The starting design was a 68-residue minibinder directed at a protein from Alphaproteobacteria that contains a copper/zinc superoxide dismutase domain.

Target sequence: MAACGQAASPDGDAAPSGAANVISETAASEDALAYGARARARLFGPDGERIGDVIAWQGRDGVLIEIAARDLPLGGHGVHIHGVGACDDVGVYTASGGHVGKDDGPHGLLHPDGAHRGDLPNLHVTAAGTTRVEFFSPLISVSELTDADGAALIIHTERDDWQTQPIGGAGARIACARFRPKT

Starting binder: MEVRRFTFRLPGNAVADFLAKGDRILWAQYYFPDDGLEAVTEELREEIRRLVFRLYRELRRELRREAR

Structure prediction before any mutation:
Amino acid sequence: MAACGQAASPDGDAAPSGAANVISETAASEDALAYGARARARLFGPDGERIGDVIAWQGRDGVLIEIAARDLPLGGHGVHIHGVGACDDVGVYTASGGHVGKDDGPHGLLHPDGAHRGDLPNLHVTAAGTTRVEFFSPLISVSELTDADGAALIIHTERDDWQTQPIGGAGARIACARFRPKT
Amino acid sequence: MEVRRFTFRLPGNAVADFLAKGDRILWAQYYFPDDGLEAVTEELREEIRRLVFRLYRELRRELRREAR
């Protein structure tokens, strides 16, 4: 009986958590709520041209953030949510202020007392100068992004090392997307 | 406090990574190691987004149980 052996499918080798093996579509109603509220911002590069878009979707337990962009340097880049929705200072982008949550402790996932609520994963840009990533953050909300001050998503020139103060050594702000306050 | 990484394999060969300190999940991301995000349909991306929200809730519950 030689017709065995096909049980070696890739999905049989579960990751460290067994939860991944039983993923189902039981949360469809909660997902509908997650996609009911969103914020959208145009992303501007270092010379003020629109290079992409940022979309944030409110979920029950956090926010899904999609970034799609072109005309960025190859490699890794720090990404943060800043507390003021201002991108008028093209090529500088410091009008957006500091990270959301900066007053609650130090920057960085690897800092013992971090992170800021606005800290996000590093973004990777291809050799063609393009990127499309999706991040999930349980630490922010769409209503916060669209409050009276708004918010800005900032892409930095260098990687965030997730520990060095105040921004992980990420350097200059090279792209800015402002979320506008609601009416 | 020690950072822990939790990795889940999802439909379409997607992989989701969660980073946590104690019982606090700080963020997650997902990617498609074979095809990249641009090669997959929006319907599959939406399915994966829903699964990431569910995984967040399940992982948070497990981490809270460990912390007791």
């Amino acid at each position: 009986m030689a017709a065995c052996g096909q049980a070696a499918s890739p999905d049989g080798d579960a990751a460290p958590s067994g939860a991944a093996n039983v993923i189902s579509e039981t949360a469809a109603s909660e997902d509908a709520l997650a996609y009911g509220a969103r914020a959208r911002a145009r992303l501007f590069g270092p010379d003020g041209e629109r290079i992409g878009d940022v979309i944030a979707w409110q979920g029950r337990d956090g926010v899904l953030i999609e970034i799609a962009a072109r005309d960025l340097p190859l490699g890794g880049h720090g990404v943060h949510i800043h507390g003021v929705g201002a991108c008028d200072d093209v090529g500088v982008y410091t009008a957006s202020g500091g990270h959301v949550g900066k007053d609650d402790g130090p920057h960085g996932l690897l800092h013992p007392d971090g992170a800021h609520r606005g800290d996000l994963p590093n973004l990777h840009v291809t050799a063609a100068g393009t990127t499309r990533v999706e991040f999930f953050s349980p630490l922010i909300s769409v209503s916060e992004l669209t409050d009276a001050d708004g918010a800005a998503l900032i892409i930095h020139t260098e990687r965030d090392d997730w520990q060095t103060q105040p921004i992980g050594g990420a350097g200059a702000r090279i792209a800015c997307a402002r979320f506008r306050p609601k009416t | 406090m020690e950072v822990r990484r939790f990795t889940f394999r999802l439909p379409g060969n997607a992989v989701a990574d969660f980073l946590a300190k104690g019982d606090r999940i700080l963020w997650a991301q997902y990617y498609f190691p074979d095809d990249g995000l641009e090669a997959v349909t929006e319907e599959l991306r939406e399915e994966i987004r829903r699964l990431v929200f569910r995984l967040y809730r399940e992982l948070r519950r497990e981490l809270r149980r460990e912390a007791r």

All structures and effects described here came from computation, and none from experiment. The binder laid its third strand alongside a target strand, with backbone hydrogen bonds joining binder A28 to target F136. On one side, binder L19, L26 and W27 gathered around target L109, while binder K21 hydrogen-bonded to the backbone of the same loop. On the other, the binder's helix covered target F136 with V52, F53 and Y56, and its arginines paired with acidic target residues.

The first mutant, R24→Y, was predicted to compromise affinity for the target. R24, in the binder's third strand, had only grazed target G114 and L139, yet with tyrosine the complex could not be modelled with confidence. Such slight contacts did not explain the loss, and the start remained the working design, the best so far and the parent of the next mutant.

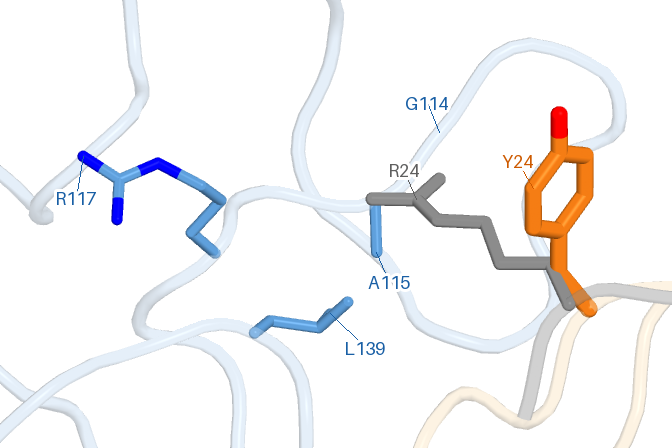
R24→Y near target G114, A115, R117 and L139, with the old side chain gray, the new one orange and target residues blue. In every panel, a dashed line is a polar contact in that particular model; the discussion ignores those that don't recur across predictions.

With R57→Q, predicted binding weakened. This arginine of the binder's helix had formed salt bridges with target E30 and D61, despite lying near target R60. The mutant had no reliable placement. Glutamine can hydrogen-bond but carries no charge, so the ion pairs were probably worth more than the nearby repulsion cost.

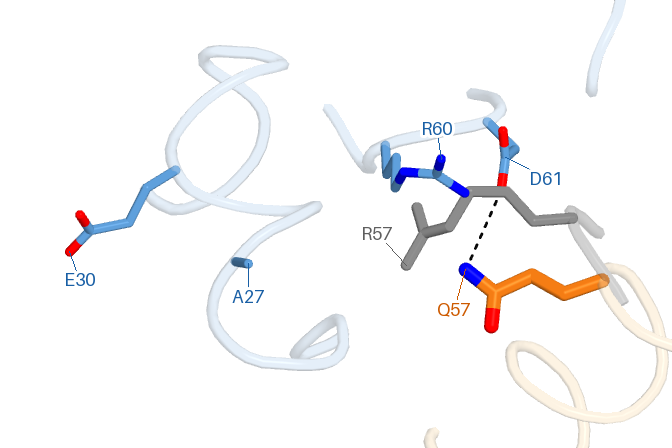
R57→Q with target A27, E30, R60 and D61.

As a result of E38→L, modelled affinity was neither gained nor lost. The binder's loop glutamate had brushed target R132, and leucine found no lasting partner. Binder L37 also left R132 as the pose shifted, suggesting that these peripheral contacts contributed little. The mutation was not kept.

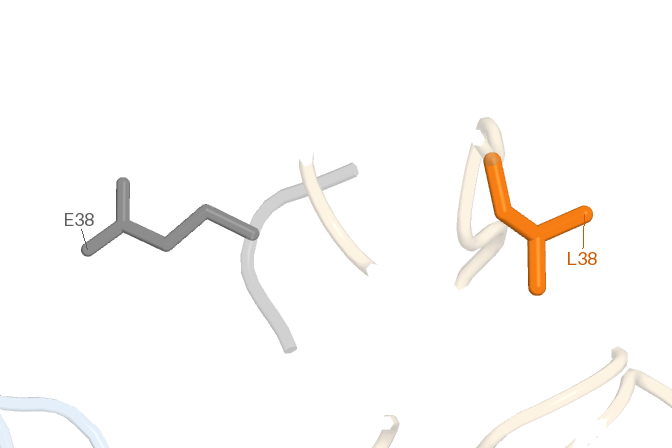
E38→L, with the old binder laid onto the new pose and no target residue close enough to draw.

According to the model, F53→L likely enhanced binding by a wide margin. In the binder's helix, phenylalanine had rested against target G59 and F136. Leucine kept F136 and reached target L64, which binder Y30 also met in the adjusted pose. The smaller, branched side chain apparently fitted this hydrophobic patch better than a flat ring. This mutant became the working design.

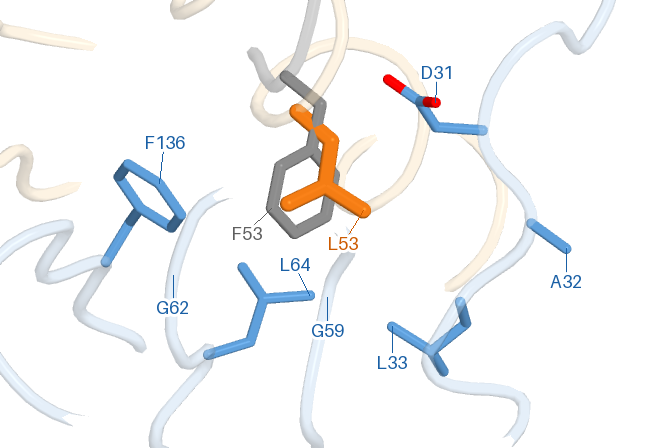
F53→L among target residues including G59, L64 and F136.

The L19→F/Q29→N/R57→E/E66→G mutations severely compromised predicted affinity, and no trustworthy pose emerged. Binder L19 had touched target L109 and W162, binder Q29 had lain on target P121 and F135, and the binder's own E66 had no regular partner. Reversing the charge at position 57 replaced a salt bridge to target D61 with a likely repulsion. That was a plausible cause, but it could not be separated from the other changes, and the set was discarded.

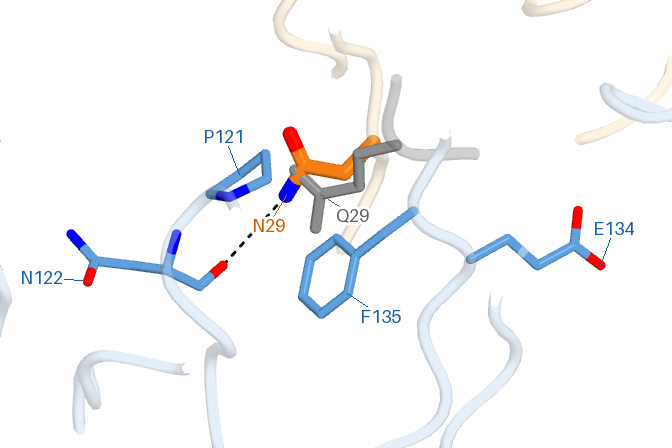
Q29→N with target P121, N122, E134 and F135.

With D17→N, computed binding held steady. Neither side chain at this position in the binder's second strand engaged the target consistently. A shift in pose brought binder F8, E46 and R54 against target A19, Y35 and A27, respectively, without evident benefit, and the working design stood.

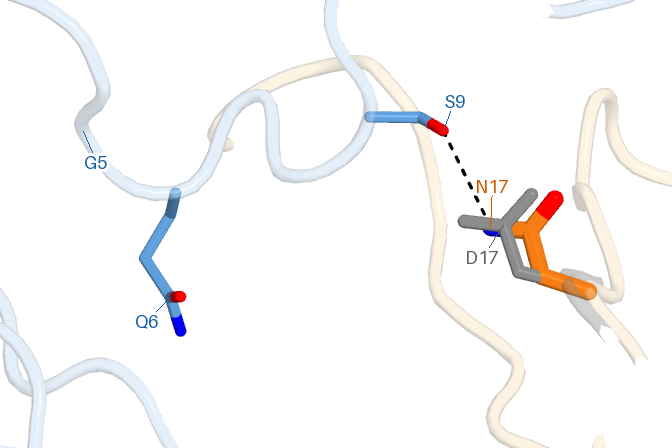
D17→N near target G5, Q6 and S9.

As a result of Y30→S/R50→M, predicted affinity was gained. Binder Y30 had leaned on target L64, E134 and F135. Serine gave up this packing but preserved the backbone pairing with E134, which needs no large side chain. Binder position 50, in the helix, only skimmed the target before and after. The binder resettled, bringing R5 onto target W162 and Y31 onto target H124 and V133, while binder V3 and K21 lost contacts with target L109. Neither mutation could be credited alone, and both were carried forward.

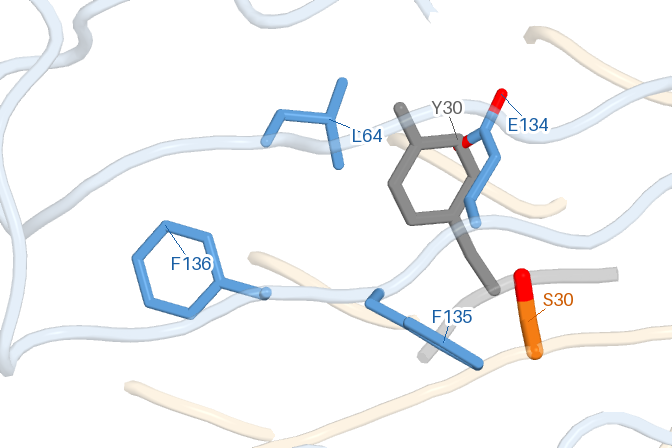
Y30→S beside target L64, E134, F135 and F136.

The model indicated that W27→F/S30→Y/M50→R/E58→D likely diminished binding greatly. Binder W27 had spanned target L109, L120, P121 and W162, whereas phenylalanine reached only L109 and P121. The restored tyrosine again lay on target E134, and binder positions 50 and 58 made no stable contact. Poorer coverage of the hydrophobic loop surface may have contributed, as may undoing the preceding pair of mutations. None of these changes was retained.

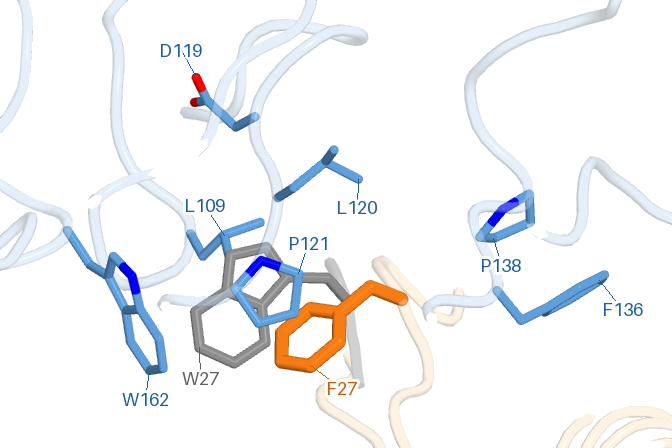
W27→F among target residues including L109, L120, P121 and W162.

The W27→M mutation sharply reduced predicted affinity. Of the tryptophan's partners, methionine kept only target P121. Binder R5 and Y31 also left target W162 and H124, and a salt bridge gained between binder R49 and target E66 did not compensate. In this setting the broad indole ring seemed to hold together a patch that methionine alone could not cover, and the tryptophan stayed.

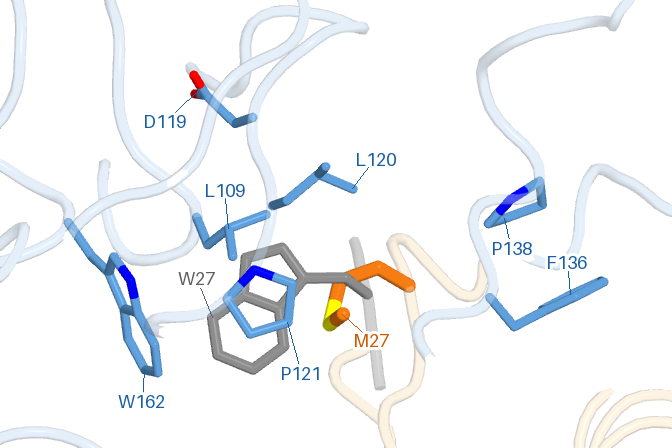
W27→M among target residues including L109, L120, P121 and W162.

With M50→R/L51→Q, modelled binding weakened markedly. Binder M50 had merely grazed target T26, and L51 and both replacements had no consistent partner. The pose moved, costing binder R5 its contact with target W162 and binder Y31 and P33 theirs with target H124. The mutated residues' own contacts offered little explanation, although a polar residue at 51 might have disturbed the packing of the helix. The pair was set aside.

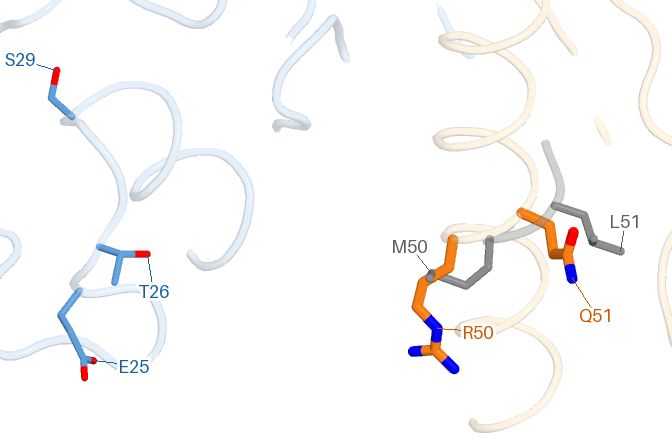
M50→R/L51→Q near target E25, T26 and S29.

As a result of D35→L/M50→F, much of the predicted affinity was lost, along with any dependable pose. In this working design, the binder's loop residue D35 had hydrogen-bonded to target T126 and to the backbone of target A127 and A128. A leucine side chain cannot make those bonds, though the bulkier ring at binder position 50 may have shared the blame. Both mutations were dropped.

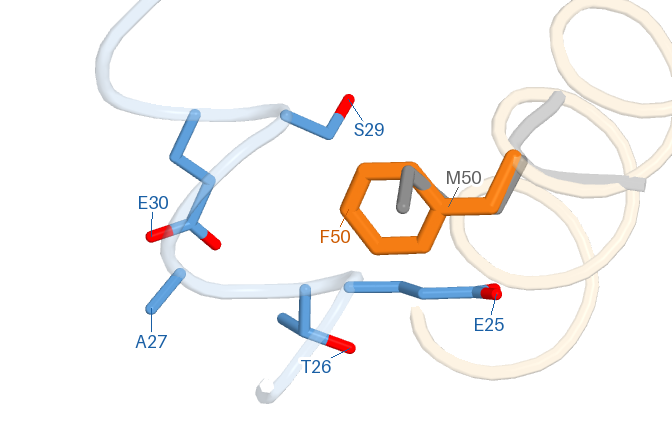
M50→F near target E25, T26, A27, S29 and E30, with the mutant laid onto the earlier pose.

By the model's account, L19→Y/W27→M/Q29→K/L37→N likely enhanced binding. Binder L19 had touched target L109, and tyrosine added target W162. Methionine at 27 released W162 but now lay across target L109, D119, L120 and P121. Lysine at 29 kept the glutamine's contacts with target P121 and F135, added V133 and hydrogen-bonded to the backbone of N122. Binder position 37 moved from target T126, T130 and T131 to R132, and binder V3 and K21 regained target L109.

The methionine that had been costly alone was therefore acceptable in company, perhaps because Y19 took over the aromatic contact with target W162. No single mutation could claim the gain, and all four entered the working design.

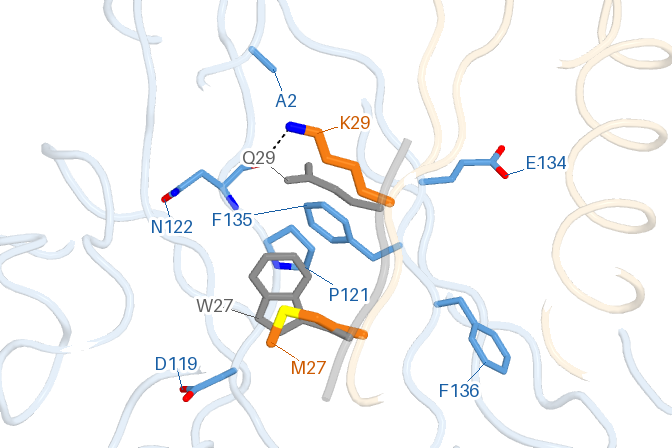
W27→M and Q29→K among target residues including D119, P121, N122 and F135.

The L53→G mutation compromised predicted affinity. Binder L53 had nestled against target L64 and F136, and glycine maintained neither contact. Removing the side chain presumably left the patch uncovered, and glycine also tends to destabilize helices. Leucine was retained.

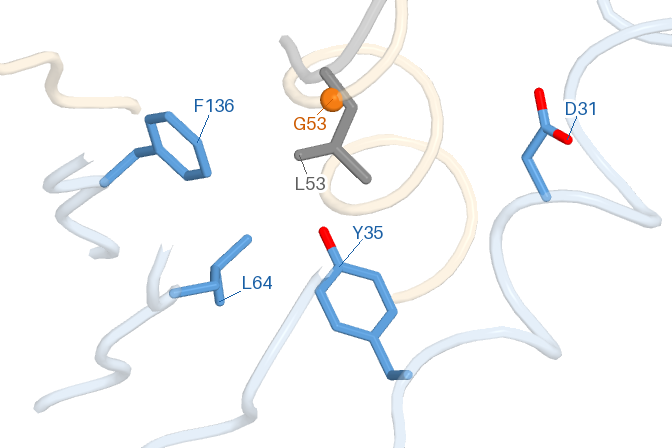
L53→G with target D31, Y35, L64 and F136.

With M50→R, computed binding held steady. Methionine at this binder position no longer engaged the target, and arginine picked up target A28 to no clear advantage. This tolerance cast suspicion on L51→Q in the earlier double mutant, although the background had since changed. The working design kept its methionine.

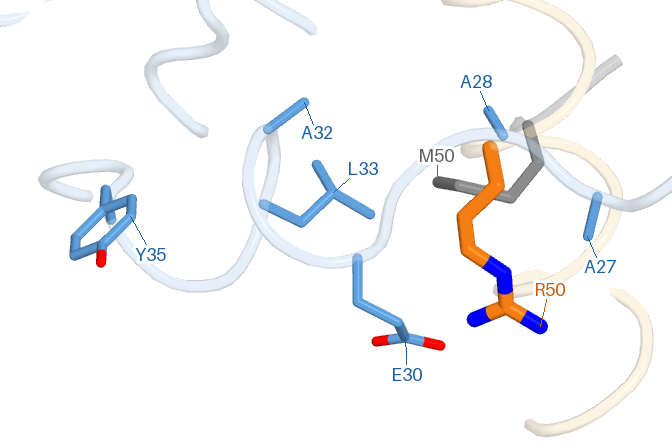
M50→R near target residues including A27, A28 and E30.

As a result of K29→Y/L55→F, modelled affinity fell steeply, and the binder adopted a different pose. Tyrosine at 29 made only a backbone pairing with target E134, losing the lysine's packing and its hydrogen bond to target N122. In the binder's helix, phenylalanine at 55 lost the leucine's contact with target I23. Either ring might have been too bulky for its site, and neither was kept.

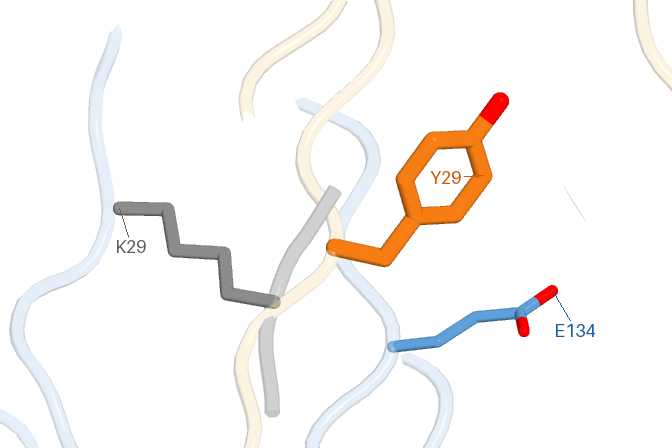
K29→Y with target E134, the old binder laid onto the new pose.

From what the model showed, D35→E likely had no effect on binding. In this working design binder D35 no longer held the target, and the longer glutamate just reached target R132. So marginal an approach apparently added nothing, and aspartate remained.

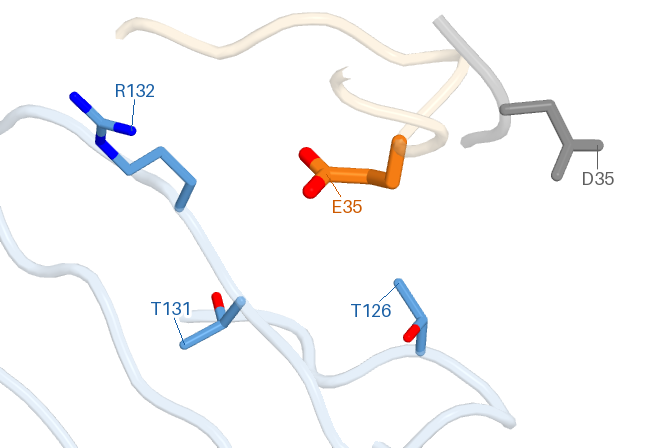
D35→E near target T126, T131 and R132.

The combined D35→E/M50→R mutations spared predicted affinity. Where the original binder residues had lacked lasting partners, glutamate brushed target T126 and arginine skimmed target A28, S29 and A32. Changes that had been neutral separately stayed neutral together and were not adopted.

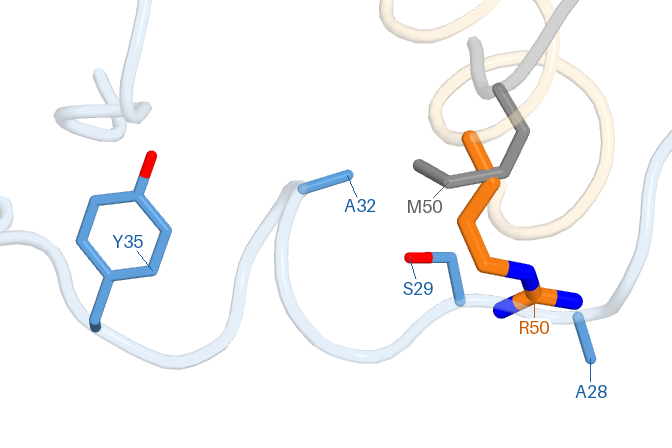
M50→R near target A28, S29, A32 and Y35.

With E38→D, modelled binding again held steady. Neither acid in this binder loop made regular contact with the target, so shortening the side chain had little to disturb. The working design was unchanged.

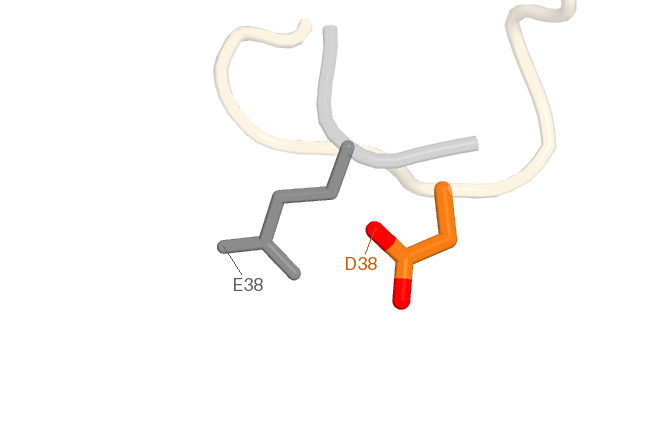
E38→D, with the old binder laid onto the new pose and no target residue within drawing range.

The best design overall thus carried L19→Y/W27→M/Q29→K/Y30→S/L37→N/R50→M/F53→L. Its interface was modelled with confidence, and it was predicted to bind far better than the start.

Final binder: MEVRRFTFRLPGNAVADFYAKGDRILMAKSYFPDDGNEAVTEELREEIRMLVLRLYRELRRELRREAR

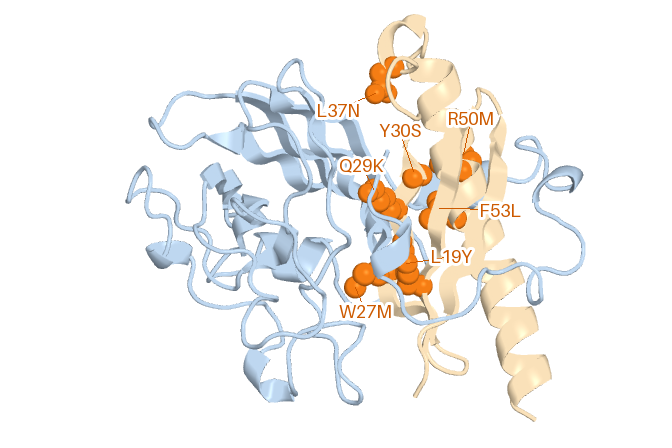
The final complex, with the target pale blue, the binder pale orange and side chains that differ from the start as orange spheres.

The predictions favored a binder that paired its strand with the target's, through the backbones of binder positions 28 and 30 and target F136 and E134, and covered the hydrophobic surface on both sides. At target L64 and F136, leucine at binder position 53 was preferred to both phenylalanine and glycine, with binder V52 and Y56 adding cover over F136. The target's L109, P121 and W162 called for broad nonpolar contact, supplied by binder W27 or by M27 in the company of Y19 and K29. Binder K21 and K29 offered long side chains able to hydrogen-bond to the target's loop backbone. Along the binder's helix, arginines at 49, 57 and 60 faced target E66, E134 and D61, and leucines at 51 and 55 rested on target I23.

The changes to avoid were removing the charge at binder position 57, placing tyrosine at 24, and shrinking 27 without other cover for target W162. Glutamine at 51, leucine at 35 with phenylalanine at 50, and rings at 29 and 55 were suspect, though tested only in combination. Binder positions 17 and 38, and in the final setting 35 and 50, tolerated the single substitutions tried but offered no predicted gain.